Researcher: The target is a CYTH domain-containing protein from Eubacteriales: MEIELKYLIGEKTEIDRIFNDDFIQSIRDDKDEEMIRMHAVYYDTEDDALAEHCIALRIRRENDYYVGTLKWDGTSENGMHRRQEVNIPLNEEDVPAVPKADIFQPCGEIYDEICRILKGRKLVPRVEMSFVRRQIRLDTGKSICVLSADQGTIRGGSREIPVRELEIELLTGSEKEIMAIGDRLSAEYDLEPEDKSKLEKGFRLIR

The starting minibinder is: GENRYILPEDITLDFLREIFRELEVPGSEETIQRVYSVVQEDREALDLLVKLLNYGRGRSGRQDFKTAVKYALRKDAER

This is the structural model for those sequences.
Amino acid sequence: MEIELKYLIGEKTEIDRIFNDDFIQSIRDDKDEEMIRMHAVYYDTEDDALAEHCIALRIRRENDYYVGTLKWDGTSENGMHRRQEVNIPLNEEDVPAVPKADIFQPCGEIYDEICRILKGRKLVPRVEMSFVRRQIRLDTGKSICVLSADQGTIRGGSREIPVRELEIELLTGSEKEIMAIGDRLSAEYDLEPEDKSKLEKGFRLIR
Amino acid sequence: GENRYILPEDITLDFLREIFRELEVPGSEETIQRVYSVVQEDREALDLLVKLLNYGRGRSGRQDFKTAVKYALRKDAER
Repeated sequence: MEIELKYLIGEKTEIDRIFNDDFIQSIRDDKDEEMIRMHAVYYDTEDDALAEHCIALRIRRENDYYVGTLKWDGTSENGMHRRQEVNIPLNEEDVPAVPKADIFQPCGEIYDEICRILKGRKLVPRVEMSFVRRQIRLDTGKSICVLSADQGTIRGGSREIPVRELEIELLTGSEKEIMAIGDRLSAEYDLEPEDKSKLEKGFRLIR
Repeated sequence: GENRYILPEDITLDFLREIFRELEVPGSEETIQRVYSVVQEDREALDLLVKLLNYGRGRSGRQDFKTAVKYALRKDAER
């Protein structure tokens, strides 16, 4: 289960102020922050069979590392997203030009479900995005979470939109604690809860 | 090293010894055994360890592992 709180970052809000916020720094768990170059492609059949069943299939490059991801049964309300998620690390030589669902064979039941849905249909790229993720780890004593800011673009078909989002992902502990962090930041910075996933935004560009 | 997906079943005492060594995280044999004992009895600690071992995928593996160890030792102190 992935649980995260997502916001749109207002145009005039400086992301650096959020990351240097006194409260955020007081609960920061790591000494170094990460700047991760992300390039992701979401795949589906030409008739969007996975999306019809609320399943997202993604291959993403994170700096020099590749990861395959499945997300399913997602819900969101007031910026809080909840979904099932699995991630499979991939070696660069094993990243195919046309991915097959069998890269997720180690994932058990969800792999079997995807095979039933796909019925041998080919996967094609549907949504693409490129962004830089700035992130730090936070520890409240009871919960461990990741604060991230994403900046870049989402592309669907021939159209693209910018992305400028803040995320607080719960690694362990309580949703109440990431809600409290988000409320505290929203009181000081221009942050708007966002219920749309990056994939949903990309699909809206395709139409 | 090979970039492979880590499952909860992969977390054996020998696997932990290897990870402490490979990532150069300080830990006595006693500490390693305490971490192992906790993750065998506390599902939340096990799930966090597995999640963090996969999270950075080499980018931040040392820091991710240190966080998981800290959390496991916190759980140990509570039991």

Modeller: All structures and binding effects here are predictions, and experiments might show otherwise.

Researcher: What happens with lysine in place of the binder's Arg74?

Modeller: Predicted affinity falls sharply. Arg74, in helix 4, forms a salt bridge with target Asp139 and a hydrogen bond to the backbone of target Gly141. Lysine keeps only the hydrogen bond, suggesting that arginine's broader charged group is needed to reach both.

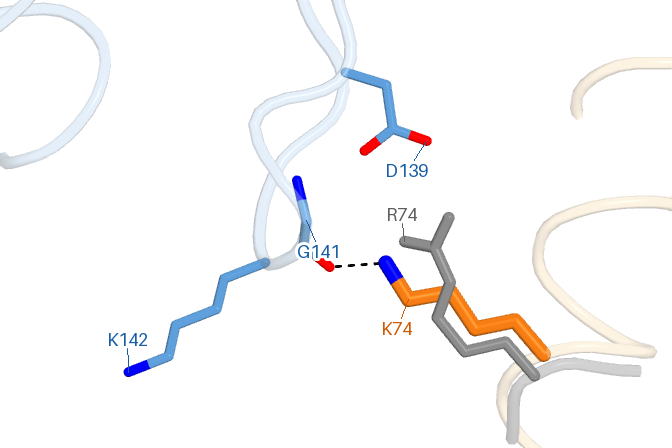
Lysine (orange) in place of Arg74 (gray), with target Asp139 and Gly141 (blue). The close-ups each come from a single predicted structure, whose polar contacts are dashed; only those that persist from model to model count as bonds in the text.

Researcher: And arginine in place of Tyr55?

Modeller: This candidate ranks higher and becomes the working design. The helix 3 tyrosine has no steady partner, whereas arginine forms a salt bridge with target Glu169. That pairing probably outweighs losses elsewhere, including binder Arg59's bridge to target Glu62.

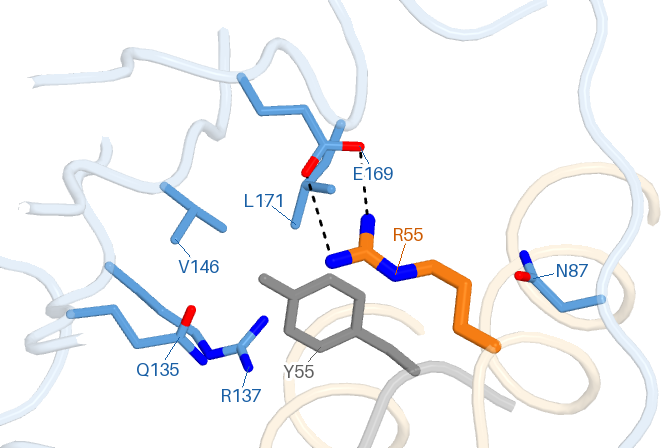
Arginine in place of Tyr55, with target Arg137, Glu169 and Leu171.

Researcher: What about arginine in place of Tyr5?

Modeller: It ranks lower, so tyrosine stays. From its loop, the ring rests against target Ile88, Pro106 and Cys107, while arginine meets only target Val86. A charged side chain seems ill suited to this largely nonpolar patch.

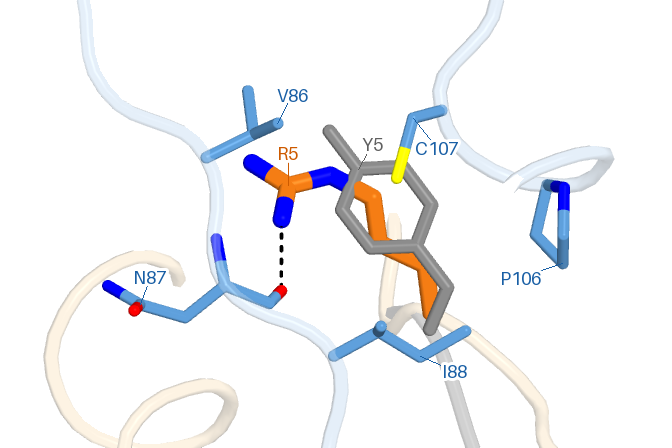
Arginine in place of Tyr5, with target Val86, Ile88 and Pro106.

Researcher: And phenylalanine in place of Tyr5?

Modeller: Predicted affinity is about the same. Phenylalanine retains the ring's contacts and adds target Val86 and Asn87, so the hydroxyl looks dispensable. The working design keeps tyrosine.

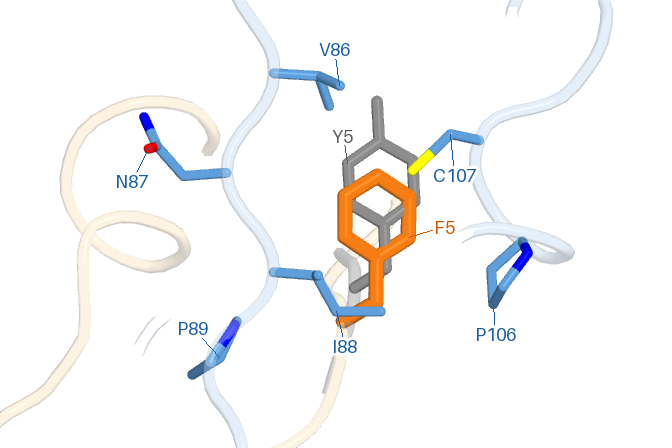
Phenylalanine in place of Tyr5, with target Ile88, Pro106 and Cys107.

Researcher: How about methionine in place of Arg4, with tyrosine in place of Leu7?

Modeller: Predicted affinity rises, and both loop changes are kept. Arg4 only grazes target Pro89, but methionine lies along target Pro89, Leu90 and Asn91. Tyr7 hydrogen-bonds to the backbone of target Pro106, where leucine had no lasting contact. Either change could account for the gain.

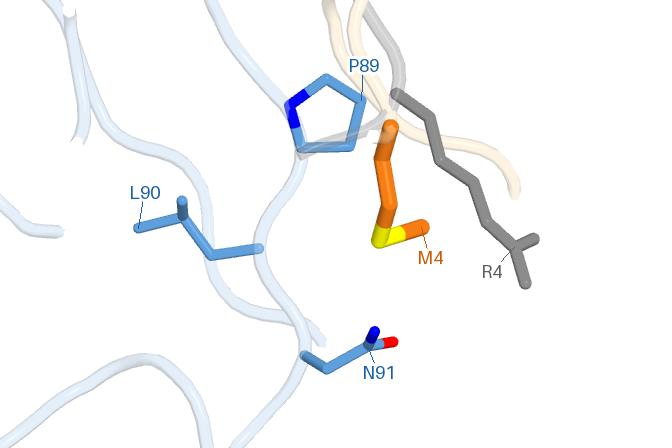
Methionine in place of Arg4, with target Pro89, Leu90 and Asn91.

Researcher: Suppose we put arginine in place of Asn3, and glutamine in place of both Met4 and Arg74?

Modeller: That comes out behind in the prediction and is dropped. Arg3 gains contact with target Pro89, but Gln4 loses most of methionine's packing, and neutral Gln74 lets go of target Asp139 and Gly141. The loss at position 74 plausibly contributes, given the lysine result.

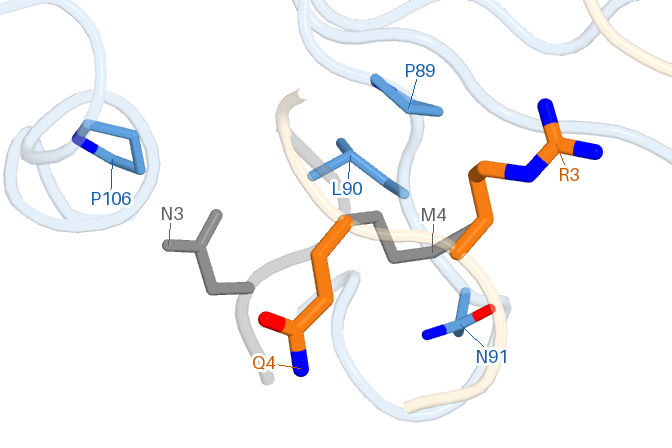
Glutamine in place of Met4 and arginine in place of Asn3, with target Pro89 and Asn91.

Researcher: What of glutamine in place of Asn54, proline in place of Arg59 and aspartate in place of Ser60?

Modeller: Together they are predicted to impair binding, so none is kept. In helix 4, Ser60 hydrogen-bonds to target Glu34. Aspartate bonds with target Gln135 and Arg137, but brings negative charge near target Glu34 and Glu62. Pro59 meets target Tyr65, and position 54 stays marginal. Charge repulsion or proline's rigidity may be responsible.

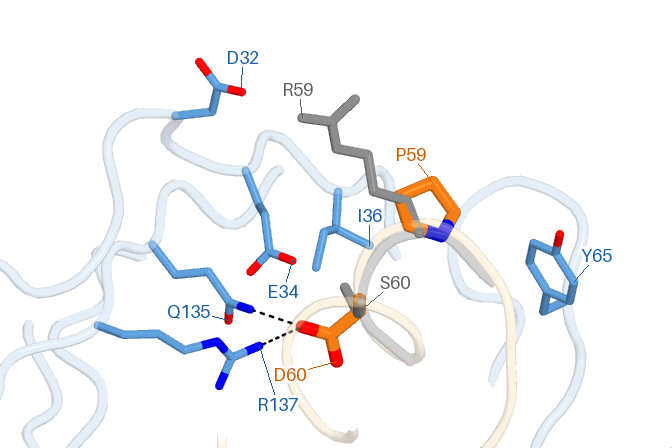
Aspartate in place of Ser60 and proline in place of Arg59, with target Glu34, Tyr65 and Arg137.

Researcher: And leucine in place of Tyr5, serine in place of Glu9 and histidine in place of Gln63?

Modeller: Predicted affinity is much lower, and the working design stands. Leu5 touches target Val86 and Pro106 but loses Ile88 and Cys107. Position 9 has no steady contact either way, while His63 adds a hydrogen bond to target Asp30. The missing tyrosine ring is a plausible cause, though it is not isolated.

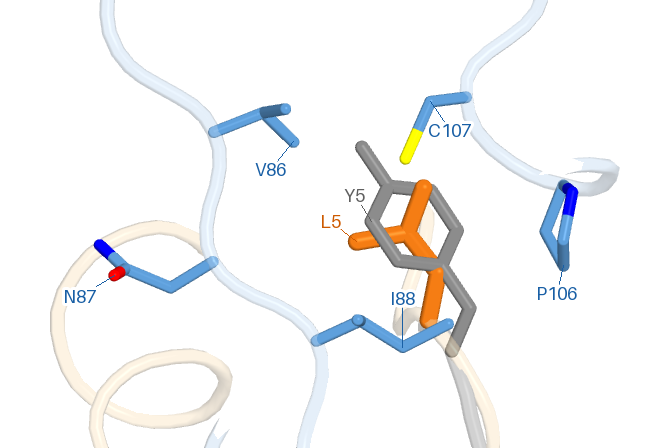
Leucine in place of Tyr5, with target Val86, Ile88 and Pro106.

Researcher: What about methionine in place of Asn3 and tryptophan in place of Asn54?

Modeller: The pair ranks far lower and is set aside. Met3 reaches target Leu90, and Trp54 presses against target Val67 and residues 87 to 89, a stretch that asparagine only brushed. But the binder shifts, and its Tyr7 loses its hydrogen bond. The bulky tryptophan may not fit the earlier placement.

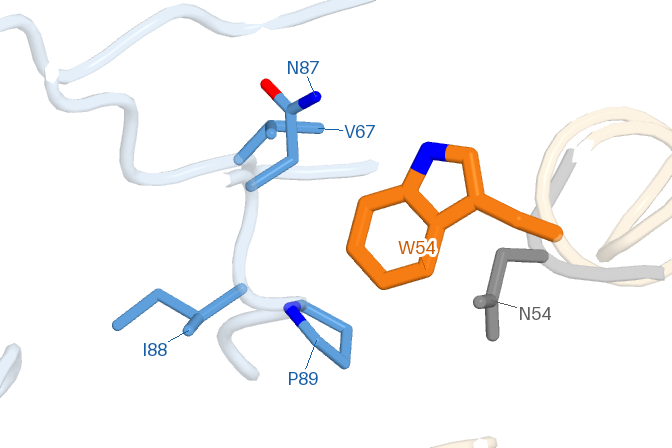
Tryptophan in place of Asn54, with the old binder overlaid on the new pose, near target Val67 and Pro89.

Researcher: How does glutamine in place of Arg59 fare?

Modeller: It ranks about level and is not adopted here. Arginine now only skims target Glu34 and Tyr65. Glutamine sits more closely against that glutamate, and the positive charge appears unnecessary.

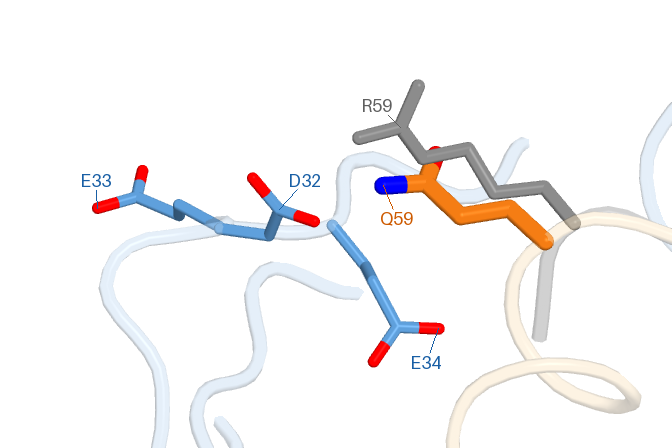
Glutamine in place of Arg59, with target Asp32, Glu33 and Glu34.

Researcher: And lysine in place of Arg59?

Modeller: Predicted affinity is essentially unchanged, so arginine remains. Lysine keeps the charge and scarcely reaches target Glu34, consistent with a side chain that contributes little.

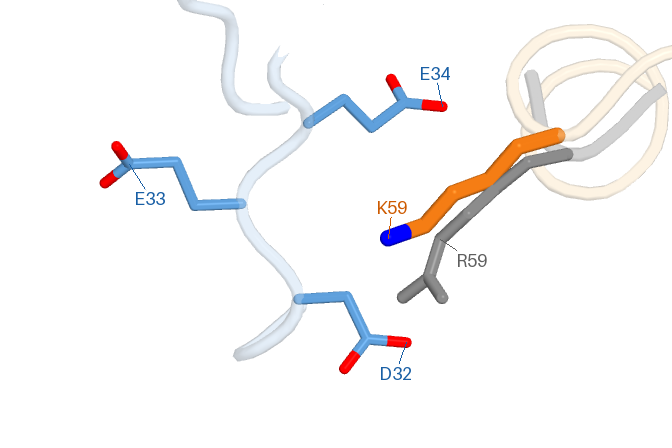
Lysine in place of Arg59, with target Asp32, Glu33 and Glu34.

Researcher: What about leucine in place of Tyr5, lysine in place of Val35 and asparagine in place of Gln63?

Modeller: This candidate comes out far behind in the prediction and is dropped. Leu5 holds target Ile88 and Pro106 but not Cys107, position 35 has no steady partner, and Asn63 hydrogen-bonds to target Glu34. The binder also loses Tyr7's hydrogen bond and Lys70's salt bridge to target Asp139. Both Leu5 candidates fare poorly, though each carries other changes.

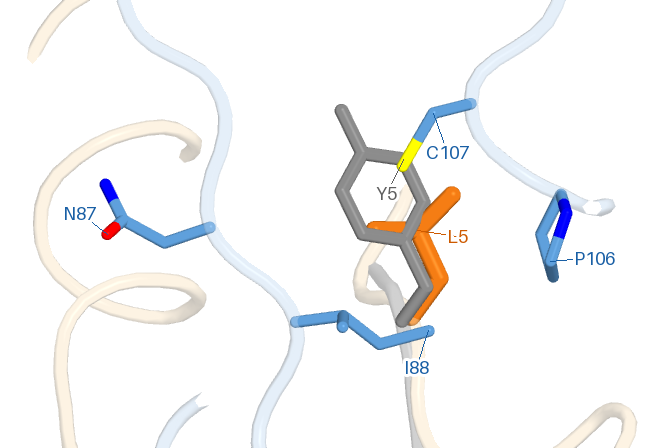
Leucine in place of Tyr5, with target Ile88, Pro106 and Cys107.

Researcher: And serine in place of Gly56, glutamine in place of Arg59 and valine in place of Tyr71?

Modeller: The combination is predicted to improve binding and becomes the working design. Ser56 lightly touches target Glu62, Gln59 settles against target Glu34, and Val71 has less contact with target Thr172 than tyrosine did. Binder Arg57 gains target Tyr65, while Tyr7 loses its hydrogen bond. These mixed contacts do not clearly explain the gain, and Gln59 alone was neutral.

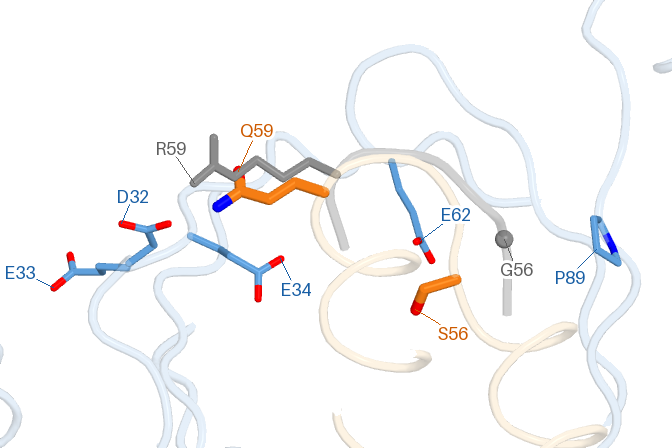
Glutamine in place of Arg59 and serine in place of Gly56, with target Glu34, Glu62 and Pro89.

Researcher: What happens with phenylalanine in place of Tyr7, serine in place of Leu52 and proline in place of Asp64?

Modeller: Predicted affinity falls steeply, so none is retained. Phe7 leans on target Pro106, but Ser52 gives up a faint contact with target Leu171, and Pro64 removes the salt bridge to target Arg137. Proline may also disturb helix 4, since it cannot donate a backbone hydrogen bond.

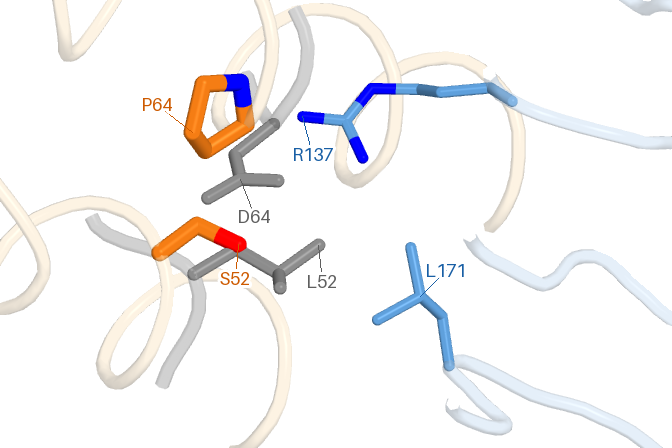
Proline in place of Asp64 and serine in place of Leu52, with target Arg137 and Leu171.

Researcher: And threonine in place of Leu48, phenylalanine in place of Gly58 and tyrosine in place of Gln59?

Modeller: That ranks much lower and is not kept. Phe58 meets target Tyr65, and Tyr59 trades target Glu34 for Ile36. The shorter Thr48 hardly reaches target Thr172, and binder Arg57 and Ser60 lose contacts too. Thinner packing or crowding by the new rings could explain it.

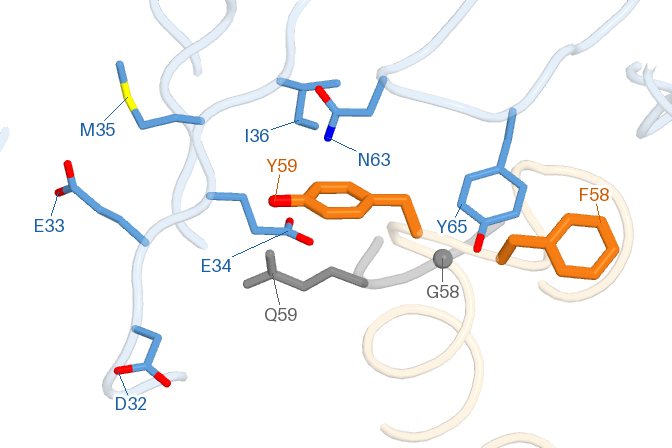
Tyrosine in place of Gln59 and phenylalanine in place of Gly58, with target Glu34, Ile36 and Tyr65.

Researcher: How about glutamine in place of Leu48 and tryptophan in place of Arg57?

Modeller: Predicted affinity is far lower, and both are dropped. Gln48 exchanges packing against target Thr172 for a hydrogen bond to the backbone of target Leu171. In the loop, Trp57 keeps target Pro89 but loses arginine's contact with target Tyr65 and its bond to the backbone of target Leu90. Either change could be costly.

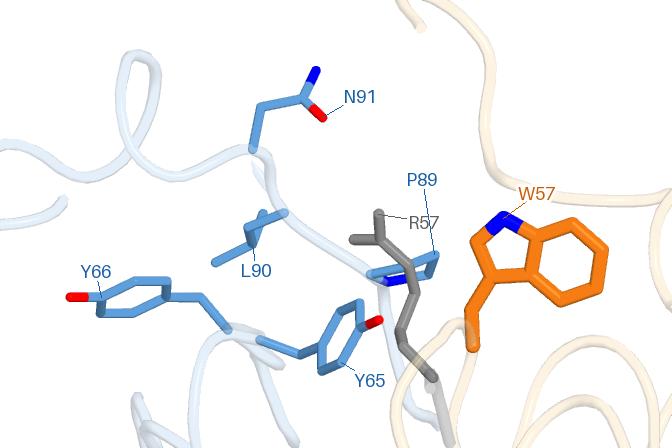
Tryptophan in place of Arg57, with target Tyr65, Pro89 and Leu90.

Researcher: What about lysine in place of Met4?

Modeller: It comes out about even in the prediction, so methionine stays. Lysine gives up most of the contact with target Pro89 and Asn91, while binder Lys66 gains a salt bridge to target Asp30. Methionine's packing is apparently either minor or compensated.

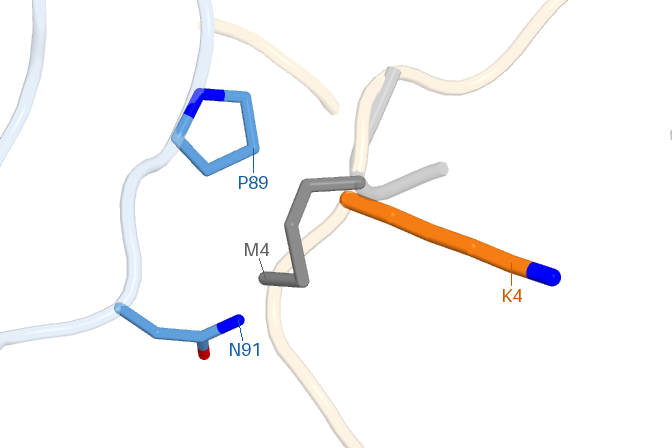
Lysine in place of Met4, with target Pro89 and Asn91.

Researcher: And tyrosine in place of Asn3, phenylalanine in place of Lys51 and asparagine in place of Gln63?

Modeller: This ranks about the same and is not carried forward. Tyr3 meets target Pro89 and Asn91, and Asn63 adds a hydrogen bond to target Glu34. Phe51 swaps a bond to the backbone of target Met1 for contact with target Glu85. Gains and losses may cancel.

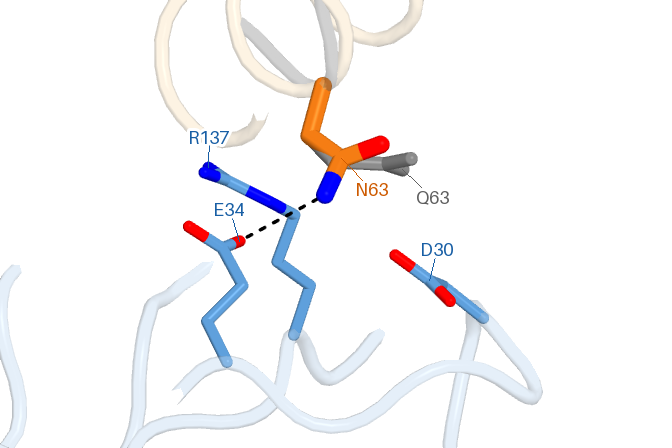
Asparagine in place of Gln63, with target Asp30, Glu34 and Arg137.

Researcher: Which design is best overall?

Modeller: The working design with Met4, Tyr7, Arg55, Ser56, Gln59 and Val71. It ranks far higher than the start, and its interface is predicted with confidence: GENMYIYPEDITLDFLREIFRELEVPGSEETIQRVYSVVQEDREALDLLVKLLNRSRGQSGRQDFKTAVKVALRKDAER

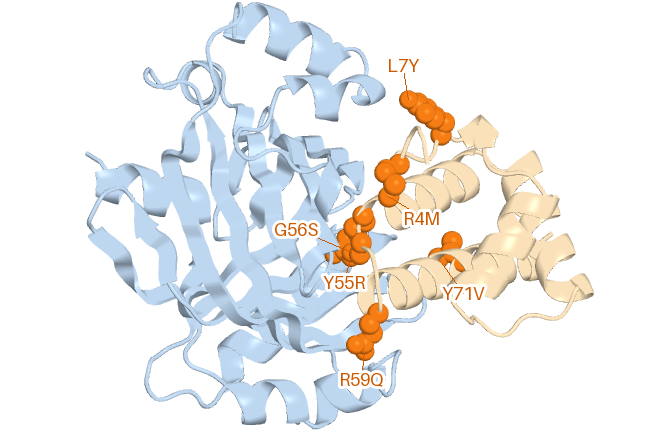
The final complex, with the target pale blue, the binder pale orange and changed side chains as orange spheres.

Researcher: What does this target want from a binder?

Modeller: The predictions favor arginine at binder position 74 for target Asp139 and Gly141, arginine at 55 for target Glu169, and an aromatic ring at 5 against target Ile88 and Pro106. Single changes support each. Combined changes suggest, less firmly, keeping Asp64 for target Arg137, Leu48 for target Thr172, Arg57 for target Tyr65 and Leu90, and Lys70 for target Asp29 and Asp139.

Binder position 4 accepts methionine or lysine, and 59 accepts arginine, lysine or glutamine. The predictions disfavor lysine at 74, arginine at 5 and, more tentatively, leucine at 5, bulky rings at 54, 57 or 58, negative charge at 60 and proline in helix 4.